Scientist: The target is a flavodoxin-like domain-containing protein from Methanomicrobiales.
Target sequence: MKSIIIYHSHSGVTRRVAEKIGEELSGDPIEVTPEKEYSSLMVVPKGCFRAMKGLADKVRPEKIDVTGYDMVIIASPVWAGKPTPVINGAIESLTGCQGKKSYGILTCKSAQSGNEALVPFIARMKEKGLVISNTAVLDRNTSTDNAAIDTIVADIKSAWNNL
Starting binder sequence: VSPAMLASARAIIEDYFKKLDEAGPESEEVDAIHEQLLKELIKEFNGKEDDLVADLEDVYMGN

In silico complex, binder last:
């Protein structure tokens, strides 16, 4: 299975999760960043407002071609109960993704906020043409728990093997 | 920051959200509204910006 792990990380928590999954799958982790950087003082008000509105940032890399991958893994933190504008932009930048198998991962402070954010996260992935095998929410406790991450990796492998 | 300062910052940010909602996210006024908020936060929280950011991130962001 050839996998790509497309992620946005602000504090480094999502990066750690994405890099560990990439290591365990021998996949390709790709960090996405906003083209116009948020200032530290404005990241909460501007970033959270944009997240609440479901807006998508222009991102770097500007396009991500997934034609050569079997599994597209997308990971994001949760801002104000929503996926980040950065990961929204990453999904919009995908090419070669129609009908591709995918897996969605959200990192959050609480499982409640992660479960709420899954709704628009899944909707955007589906609108882009991804076939979502499963999703996972990692809260404050489970996002640093290697056993929880190993369970996600096993679920990704199972979803691929049981096509 | 203190609980009172955090409550004040949240009130300022919530008013900013209302202004952006009224203007619309694609409005030509959006840049001016961002600039007004930045000036207000600098004025009210000078010397405490890093602590304020950390506390706001804890309130509004998952990680």
């Amino acid at each position: 299975m050839k996998s790509i792990i497309i992620y946005h990380s602000h504090s480094g928590v999502t990066r750690r999760v994405a890099e560990k999954i990439g290591e365990e799958l021998s996949g390709d982790p790709i960090e996405v960043t906003p083209e116009k950087e948020y200032s530290s003082l404005m990241v909460v008000p501007k970033g959270c407002f944009r997240a609440m509105k479901g807006l998508a940032d222009k991102v770097r890399p500007e396009k991500i071609d997934v034609t050569g991958y079997d599994m597209v893994i997308i990971a994001s933190p949760v801002w104000a109960g929503k996926p980040t504008p950065v990961i929204n932009g990453a999904i919009e930048s995908l090419t070669g993704c129609q009908g591709k198998k995918s897996y969605g991962i959200l990192t959050c402070k609480s499982a409640q906020s992660g479960n709420e954010a899954l709704v628009p996260f899944i909707a955007r992935m589906k609108e882009k043409g991804l076939v979502i095998s499963n999703t996972a929410v990692l809260d404050r406790n489970t996002s640093t728990d290697n056993a929880a991450i190993d369970t996600i990796v096993a679920d990704i492998k199972s979803a691929w093997n049981n096509l | 920051v203190s609980p009172a300062m955090l409550a004040s910052a949240r009130a300022i940010i919530e008013d900013y959200f209302k202004k952006l909602d009224e203007a619309g996210p694609e409005s030509e006024e959006v840049d001016a509204i961002h600039e007004q908020l930045l000036k207000e936060l600098i004025k009210e929280f000078n010397g405490k910006e890093d602590d304020l950011v950390a506390d706001l991130e804890d309130v509004y962001m998952g990680n």
The structures here are computed, and so is every call that a substitution strengthens, weakens or preserves binding; nothing is measured.

Scientist: The first round tries D21N. In the parent, meaning the best design so far, binder D21 sits on helix 1 and forms a salt bridge with target K53. What does losing the charge do?

Colleague: Very little: the modelled interface holds level, and the parent keeps D21. N21 still hydrogen-bonds to K53, and that remaining polar contact probably makes up for the lost charge.

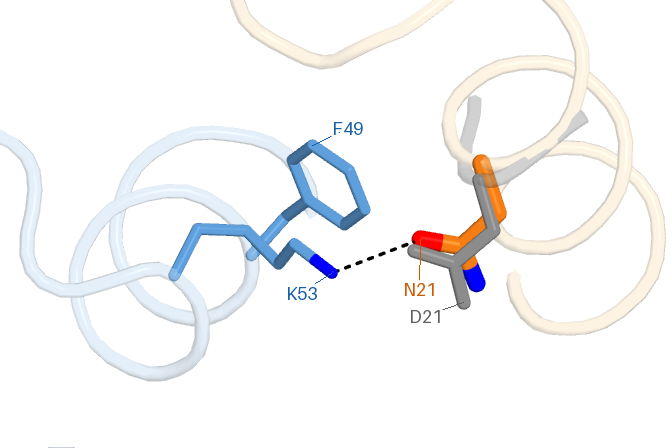
Close-up of D21N, with the old side chain in gray, the new one in orange and target residues F49 and K53 in blue. Each close-up shows one of several predicted models, with close polar atoms joined by dashes; the text goes by what most predictions agree on, which may be fewer bonds.

Scientist: Next is I13E, also on helix 1. Binder I13 packs against target P45. Can an acid take its place?

Colleague: The modelled interface deteriorates greatly, so I13 stays. The prediction no longer settles on a reliable placement, which leaves no new contacts to read. A likely reason is that a charged side chain is a poor partner for nonpolar P45.

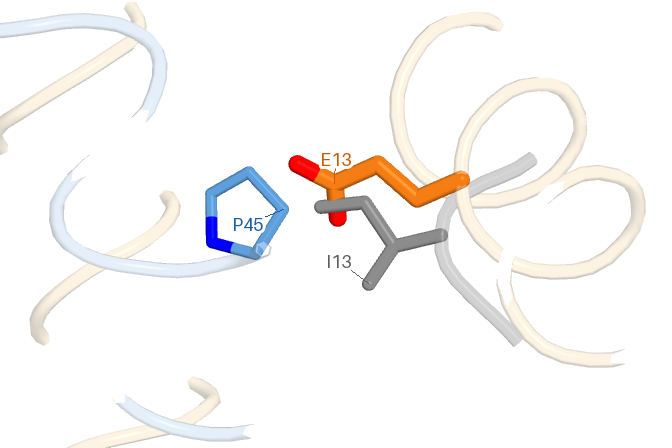
Close-up of I13E beside target residue P45.

Scientist: This round is D58E, on helix 3. Binder D58 forms a salt bridge with target K109. Does a longer acid help?

Colleague: The modelled interface is essentially unchanged, and D58 remains in the parent. E58 keeps the bridge to K109 and adds one to target R140. The extra length presumably allows the second bridge, but it brings no predicted gain.

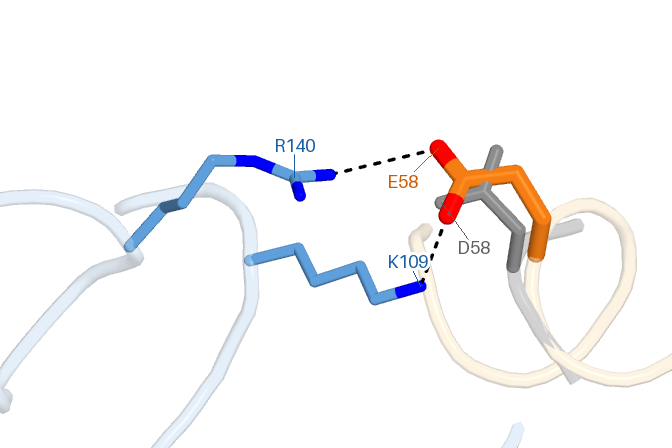
Close-up of D58E with target residues K109 and R140.

Scientist: Two substitutions come together now, Y16Q and F17W, both on helix 1. Binder Y16 has no steady target contact, while F17 packs on target P45, F49 and M52. What happens?

Colleague: The modelled interface improves greatly, and both substitutions enter the parent. Q16 still has no steady contact. W17 keeps its predecessor's three partners, adds target C48, and its side chain hydrogen-bonds to the backbone of P45. Tryptophan's larger aromatic surface and its polar NH may explain much of this, but the pair was not separated.

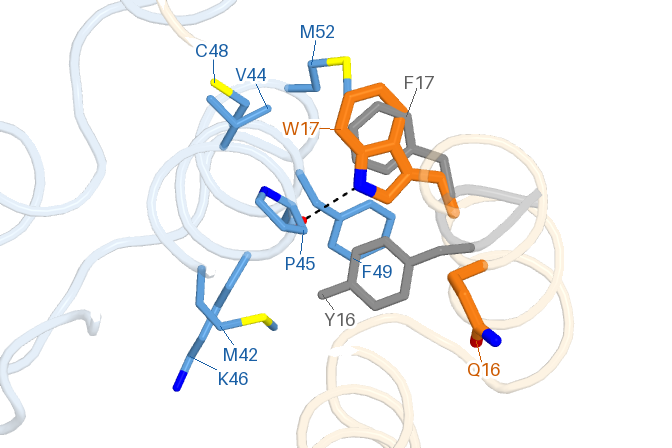
Close-up of F17W and Y16Q with target residues M42, V44, P45, K46, C48, F49 and M52.

Scientist: Another pair: L38Y on helix 2 and Y60I on helix 3. Binder L38 packs on target L41 and M42. Binder Y60 packs on V44 and shares a backbone-to-backbone hydrogen bond with A80. How does the new parent take them?

Colleague: Badly. The modelled interface deteriorates by a wide margin, and neither is kept. Y38 still reaches L41 and M42, and I60 packs on V44 and C48, but the hydrogen bond with A80 is gone. That loss may contribute, though the two changes can't be told apart.

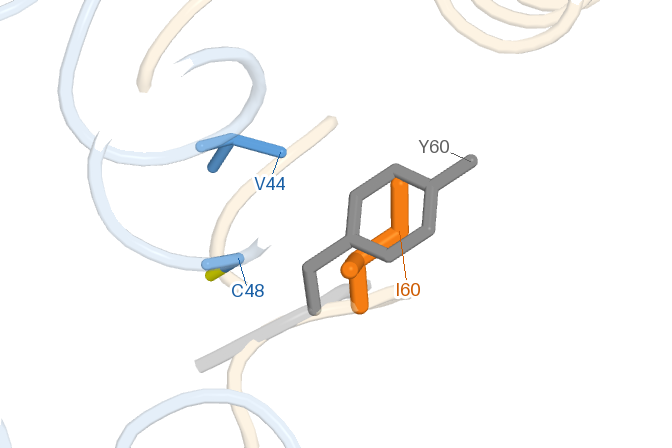
Close-up of Y60I with target residues V44 and C48.

Scientist: Now W17I joins H34Q. Binder W17 has the contacts just described, and H34, on helix 2, packs on target M42 and K46. Can smaller or more polar side chains serve?

Colleague: Not according to the prediction. The modelled interface deteriorates severely, without a trustworthy pose, and the parent keeps W17 and H34. Isoleucine lacks tryptophan's aromatic ring and NH, which may matter, but H34Q could share the blame.

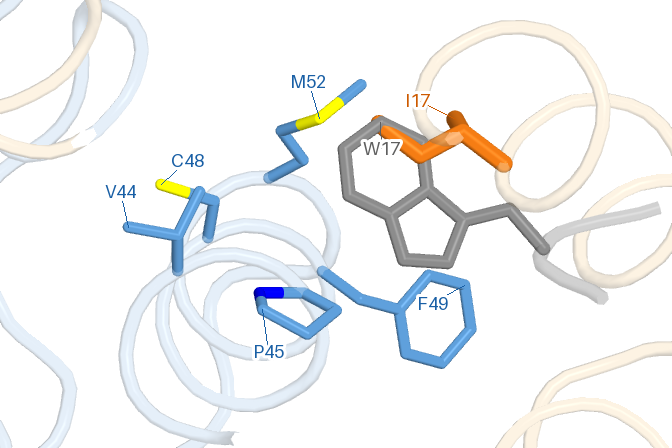
Close-up of W17I with target residues V44, P45, C48, F49 and M52.

Scientist: L52K comes next, on helix 3. Binder L52 only grazes target L41. Is there room for a charge?

Colleague: The modelled interface deteriorates greatly, and L52 stays. K52 finds no steady partner, and on the loop after helix 1, P25 and E26 lose their packing on target F49 and L55. So slight a starting contact doesn't explain so large a drop; lysine may disturb the binder itself.

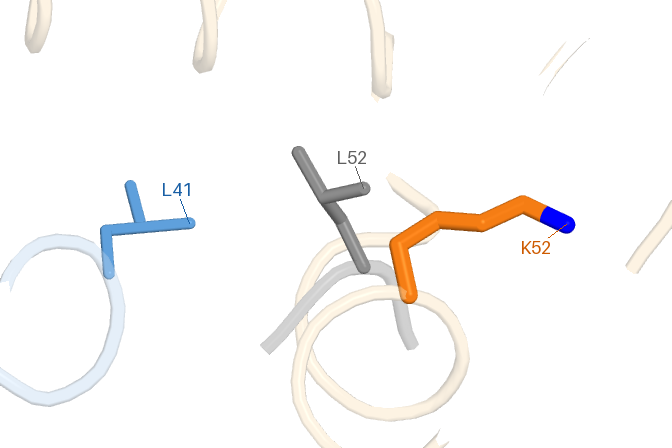
Close-up of L52K with target residue L41.

Scientist: L20Q returns to helix 1. Binder L20 packs on target F49. Does a polar side chain work there?

Colleague: Yes, in the model. The interface improves plainly, and Q20 joins W17 and Q16 in the parent. It still packs on F49. Nearby, D21 now packs on F49 too, while E26 and E28 form salt bridges with target R50 and K36. Those new charge pairs probably outweigh some packing lost on helix 2.

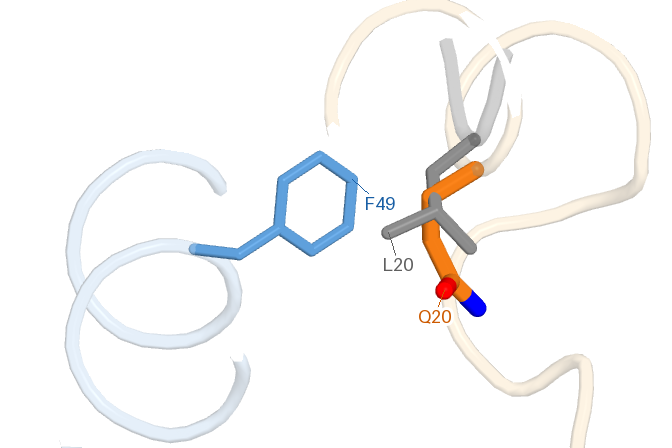
Close-up of L20Q with target residue F49.

Scientist: G62L is at the binder's tail end. G62 shares a backbone-to-backbone hydrogen bond with target K109. Would a greasy side chain add grip?

Colleague: It adds contacts, yet the modelled interface deteriorates greatly, and G62 stays. L62 packs on target V44, C48 and W79, and its backbone still bonds to K109. However, the salt bridges from E26 and E28 disappear, which may cost more than the new packing returns.

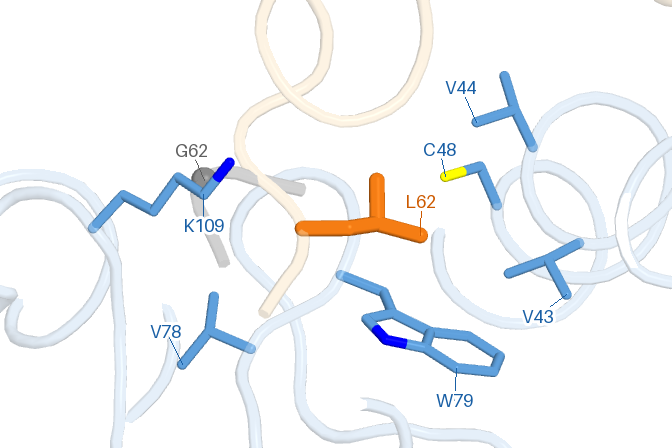
Close-up of G62L with target residues V43, V44, C48, V78, W79 and K109.

Scientist: Here H34A and E49I are made together. Binder H34, on helix 2, now packs on target M42 and P45; E49, on helix 3, packs on L41. What is the result?

Colleague: A steep decline in the modelled interface, again with no dependable pose, so both are dropped. Alanine is too small to replace much of histidine's packing, which may be part of it, but E49I was never tried alone.

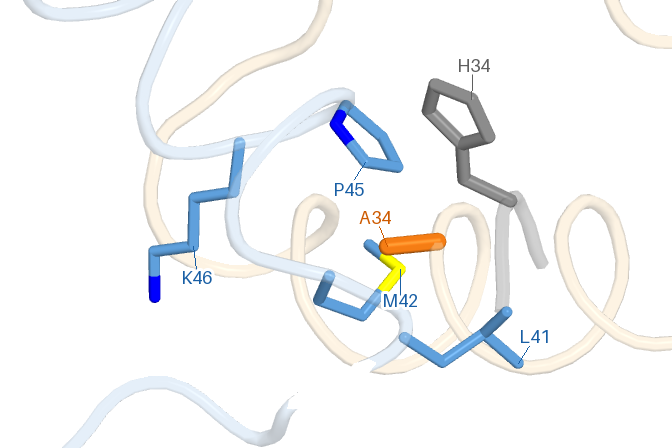
Close-up of H34A, laid onto the earlier design's pose, with target residues L41, M42, P45 and K46.

Scientist: M61Q is on helix 3. Binder M61 packs on target H10, V43, V44, C48 and W79. Can a polar side chain of similar length hold that patch?

Colleague: The modelled interface deteriorates greatly, and M61 stays. Q61 keeps only W79. Most of M61's partners are nonpolar, so a polar amide is probably a weak substitute.

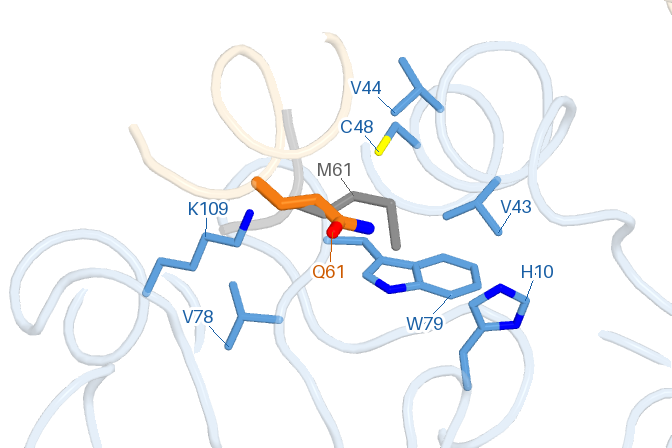
Close-up of M61Q with target residues H10, V43, V44, C48, V78, W79 and K109.

Scientist: D58E again, this time in the improved parent. Binder D58 now has both a salt bridge and a backbone hydrogen bond to target K109. Is the longer acid still neutral?

Colleague: No, the modelled interface now deteriorates, and D58 is retained. E58 keeps the backbone bond but pairs with target R140 instead of K109. In the earlier background it held both, so losing the K109 bridge is a plausible cause.

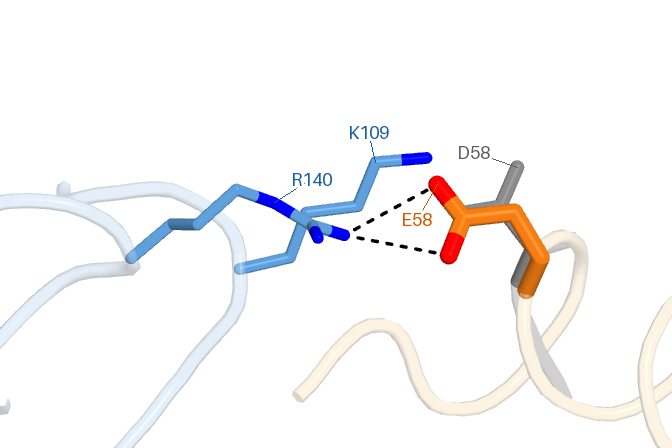
Close-up of D58E with target residues K109 and R140.

Scientist: L37A is on helix 2. Binder L37 has no steady target contact in this parent. Is it expendable?

Colleague: Apparently not: the modelled interface deteriorates greatly, and L37 stays. A37 touches nothing steadily either, while G62 loses its hydrogen bond with target K109. Direct contacts don't explain the result; the larger leucine may support the binder's own shape.

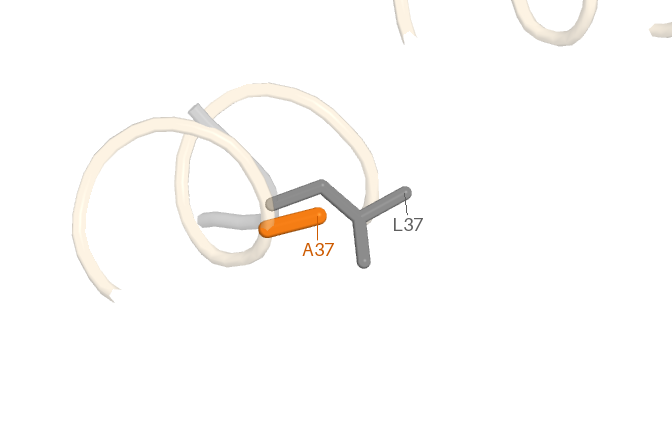
Close-up of L37A, with no target residue close enough to be drawn.

Scientist: L56M is a gentler substitution on helix 3. Binder L56 packs on target V44. Does methionine do as well?

Colleague: The modelled interface deteriorates, though not drastically, so L56 remains. M56 also packs on V44, and the only listed loss is L38's packing on target P45. The contacts offer little explanation.

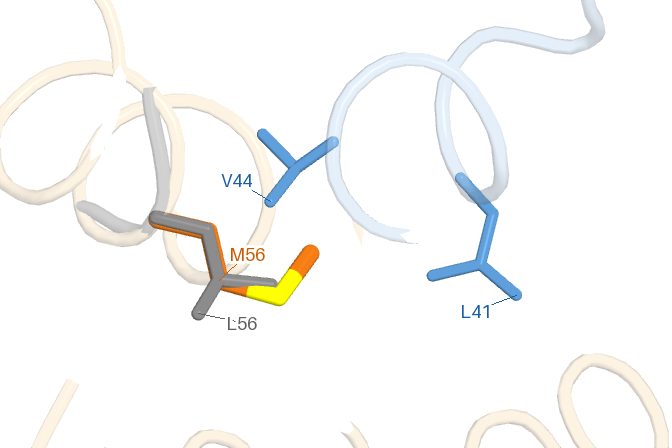
Close-up of L56M with target residues L41 and V44.

Scientist: E26D and I42V arrive as a pair. Binder E26, on a loop, forms a salt bridge with target R50; I42, on helix 2, packs on L41. Both become slightly shorter. Does that matter?

Colleague: Considerably: the modelled interface deteriorates by a large margin, and neither is adopted. D26 keeps the R50 bridge and packs on target L55, but V42 merely brushes L41, and E28 loses its bridge to K36. The smaller valine may fill less space, though the pair leaves the cause open.

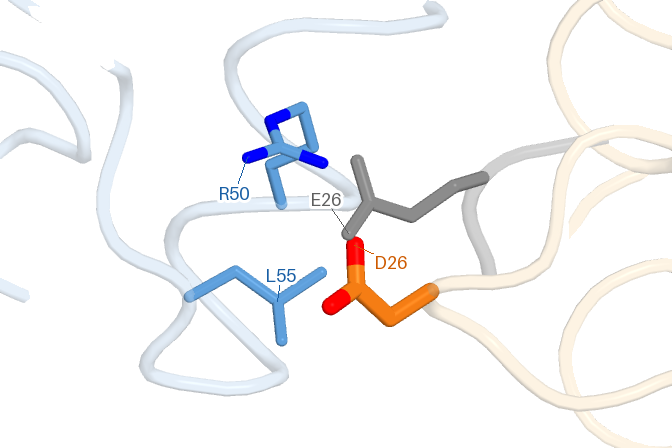
Close-up of E26D with target residues R50 and L55.

Scientist: E35D shortens another acid, on helix 2. Binder E35 hydrogen-bonds to target S39 and packs on M42. Can aspartate do the same?

Colleague: The modelled interface deteriorates greatly, and E35 stays. D35 has no steady target contact, and the salt bridges from E26 and E28 vanish too. The shorter side chain probably can't reach S39 and M42.

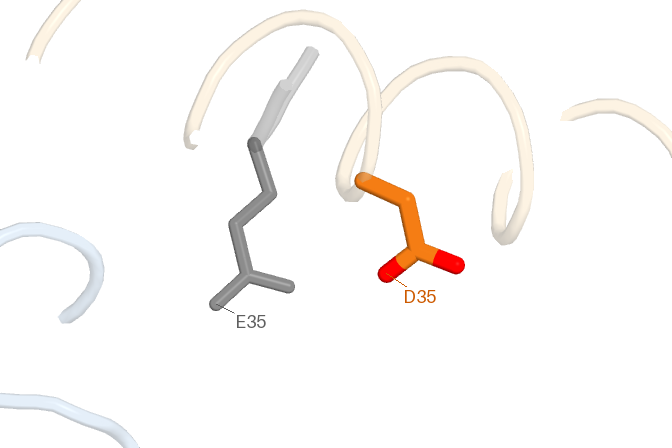
Close-up of E35D, with the old binder laid onto the new pose and no target residue close enough to be drawn.

Scientist: G62K puts a charge where leucine was tried. Binder G62 still has its backbone hydrogen bond with target K109. How does lysine fare?

Colleague: The modelled interface deteriorates, and glycine keeps its place. K62 loses that bond and makes only faint contact with target K109, S110 and S113. Since leucine also fails, a side chain of either kind may be unwelcome here.

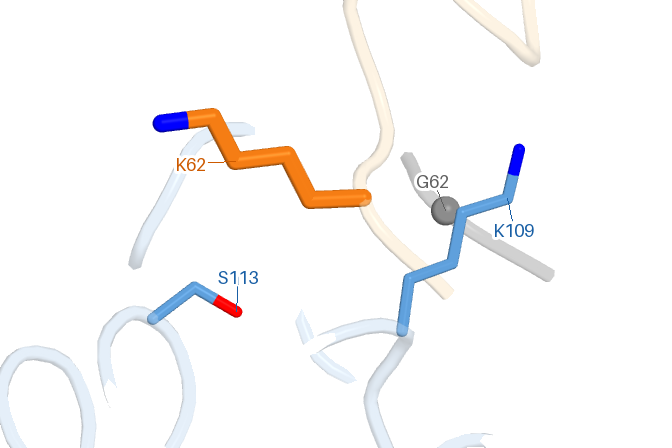
Close-up of G62K with target residues K109 and S113.

Scientist: E57W is on helix 3. Binder E57 hydrogen-bonds to target H10 and packs on V44. Is a large aromatic better?

Colleague: The prediction says otherwise: the modelled interface deteriorates, and E57 stays. W57 packs on target V43, V44 and W79 but gives up the H10 bond, while W17 loses its packing on P45. The bulk may gain contacts locally at the expense of others.

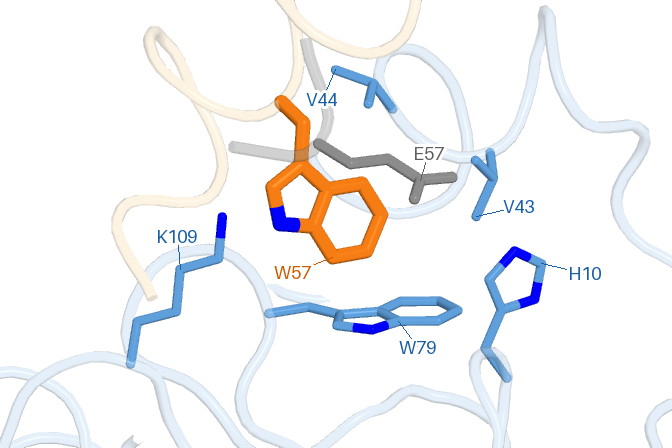
Close-up of E57W with target residues H10, V43, V44, W79 and K109.

Scientist: H34A now accompanies M61Q. Binder H34 packs on target M42 and P45, and M61 has its broad nonpolar patch. Do they compensate for each other?

Colleague: Not enough. The modelled interface deteriorates, though less than with M61Q alone, and the parent is unchanged. A34 has no steady contact, and Q61 only skims target V78, W79, A80 and S113. Q16 gains a side-chain hydrogen bond to the backbone of P45, but losing M61's packing probably still costs more.

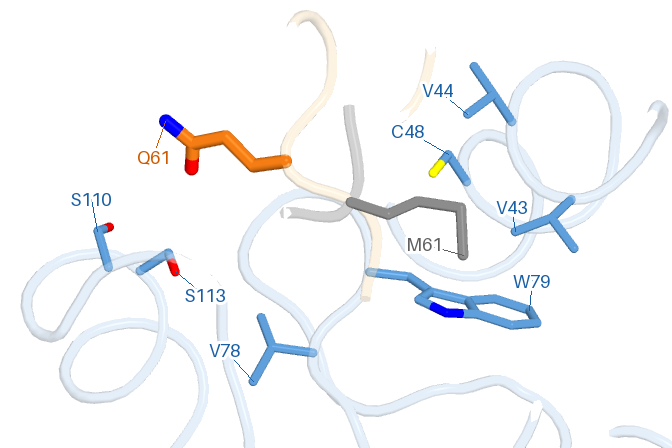
Close-up of M61Q with target residues V43, V44, C48, V78, W79, S110 and S113.

Scientist: Which design stands as the overall best?

Colleague: The one carrying Y16Q, F17W and L20Q, whose modelled interface is greatly improved over the start.
Best binder sequence: VSPAMLASARAIIEDQWKKQDEAGPESEEVDAIHEQLLKELIKEFNGKEDDLVADLEDVYMGN

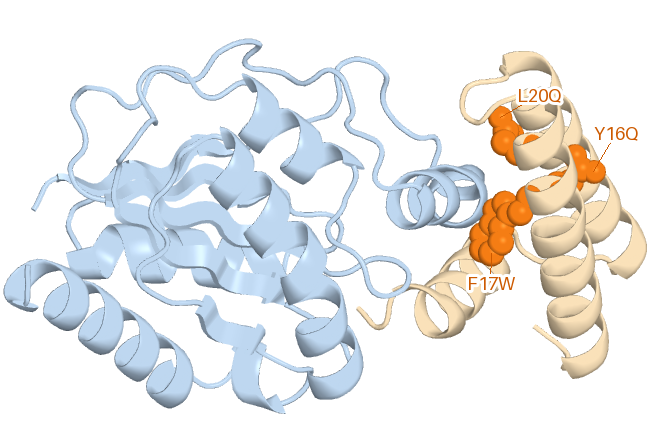
The whole complex, with the target in pale blue, the binder in pale orange and the side chains that differ from the start as orange spheres.

Scientist: So what does this target want from a binder?

Colleague: On helix 1, the predictions favor a nonpolar residue at 13 against target P45, and tryptophan at 17 over P45, C48, F49 and M52, although both tests of 17 came with a partner. Glutamine suits 20, and 21 tolerates losing its charge, at least in the starting design.

Around that core, they favor acids facing the target's basic residues: E26 toward R50, E28 toward K36 and D58 toward K109. Length matters: glutamate at 35 reaches S39 and M42 where aspartate doesn't, while aspartate is the safer choice at 58.

On helix 3, they favor methionine at 61 for the nonpolar patch, leucine at 56, glutamate at 57 and glycine at 62.

Scientist: And what should be avoided?

Colleague: An acid at 13, a polar side chain at 61, and any bulk at 62, even when it adds greasy contacts. L37 and L52 deserve care too, since changing them is costly in the predictions despite little or no target contact. The cases of H34, L38, I42, E49 and Y60 stay open, because their substitutions were only tried in pairs.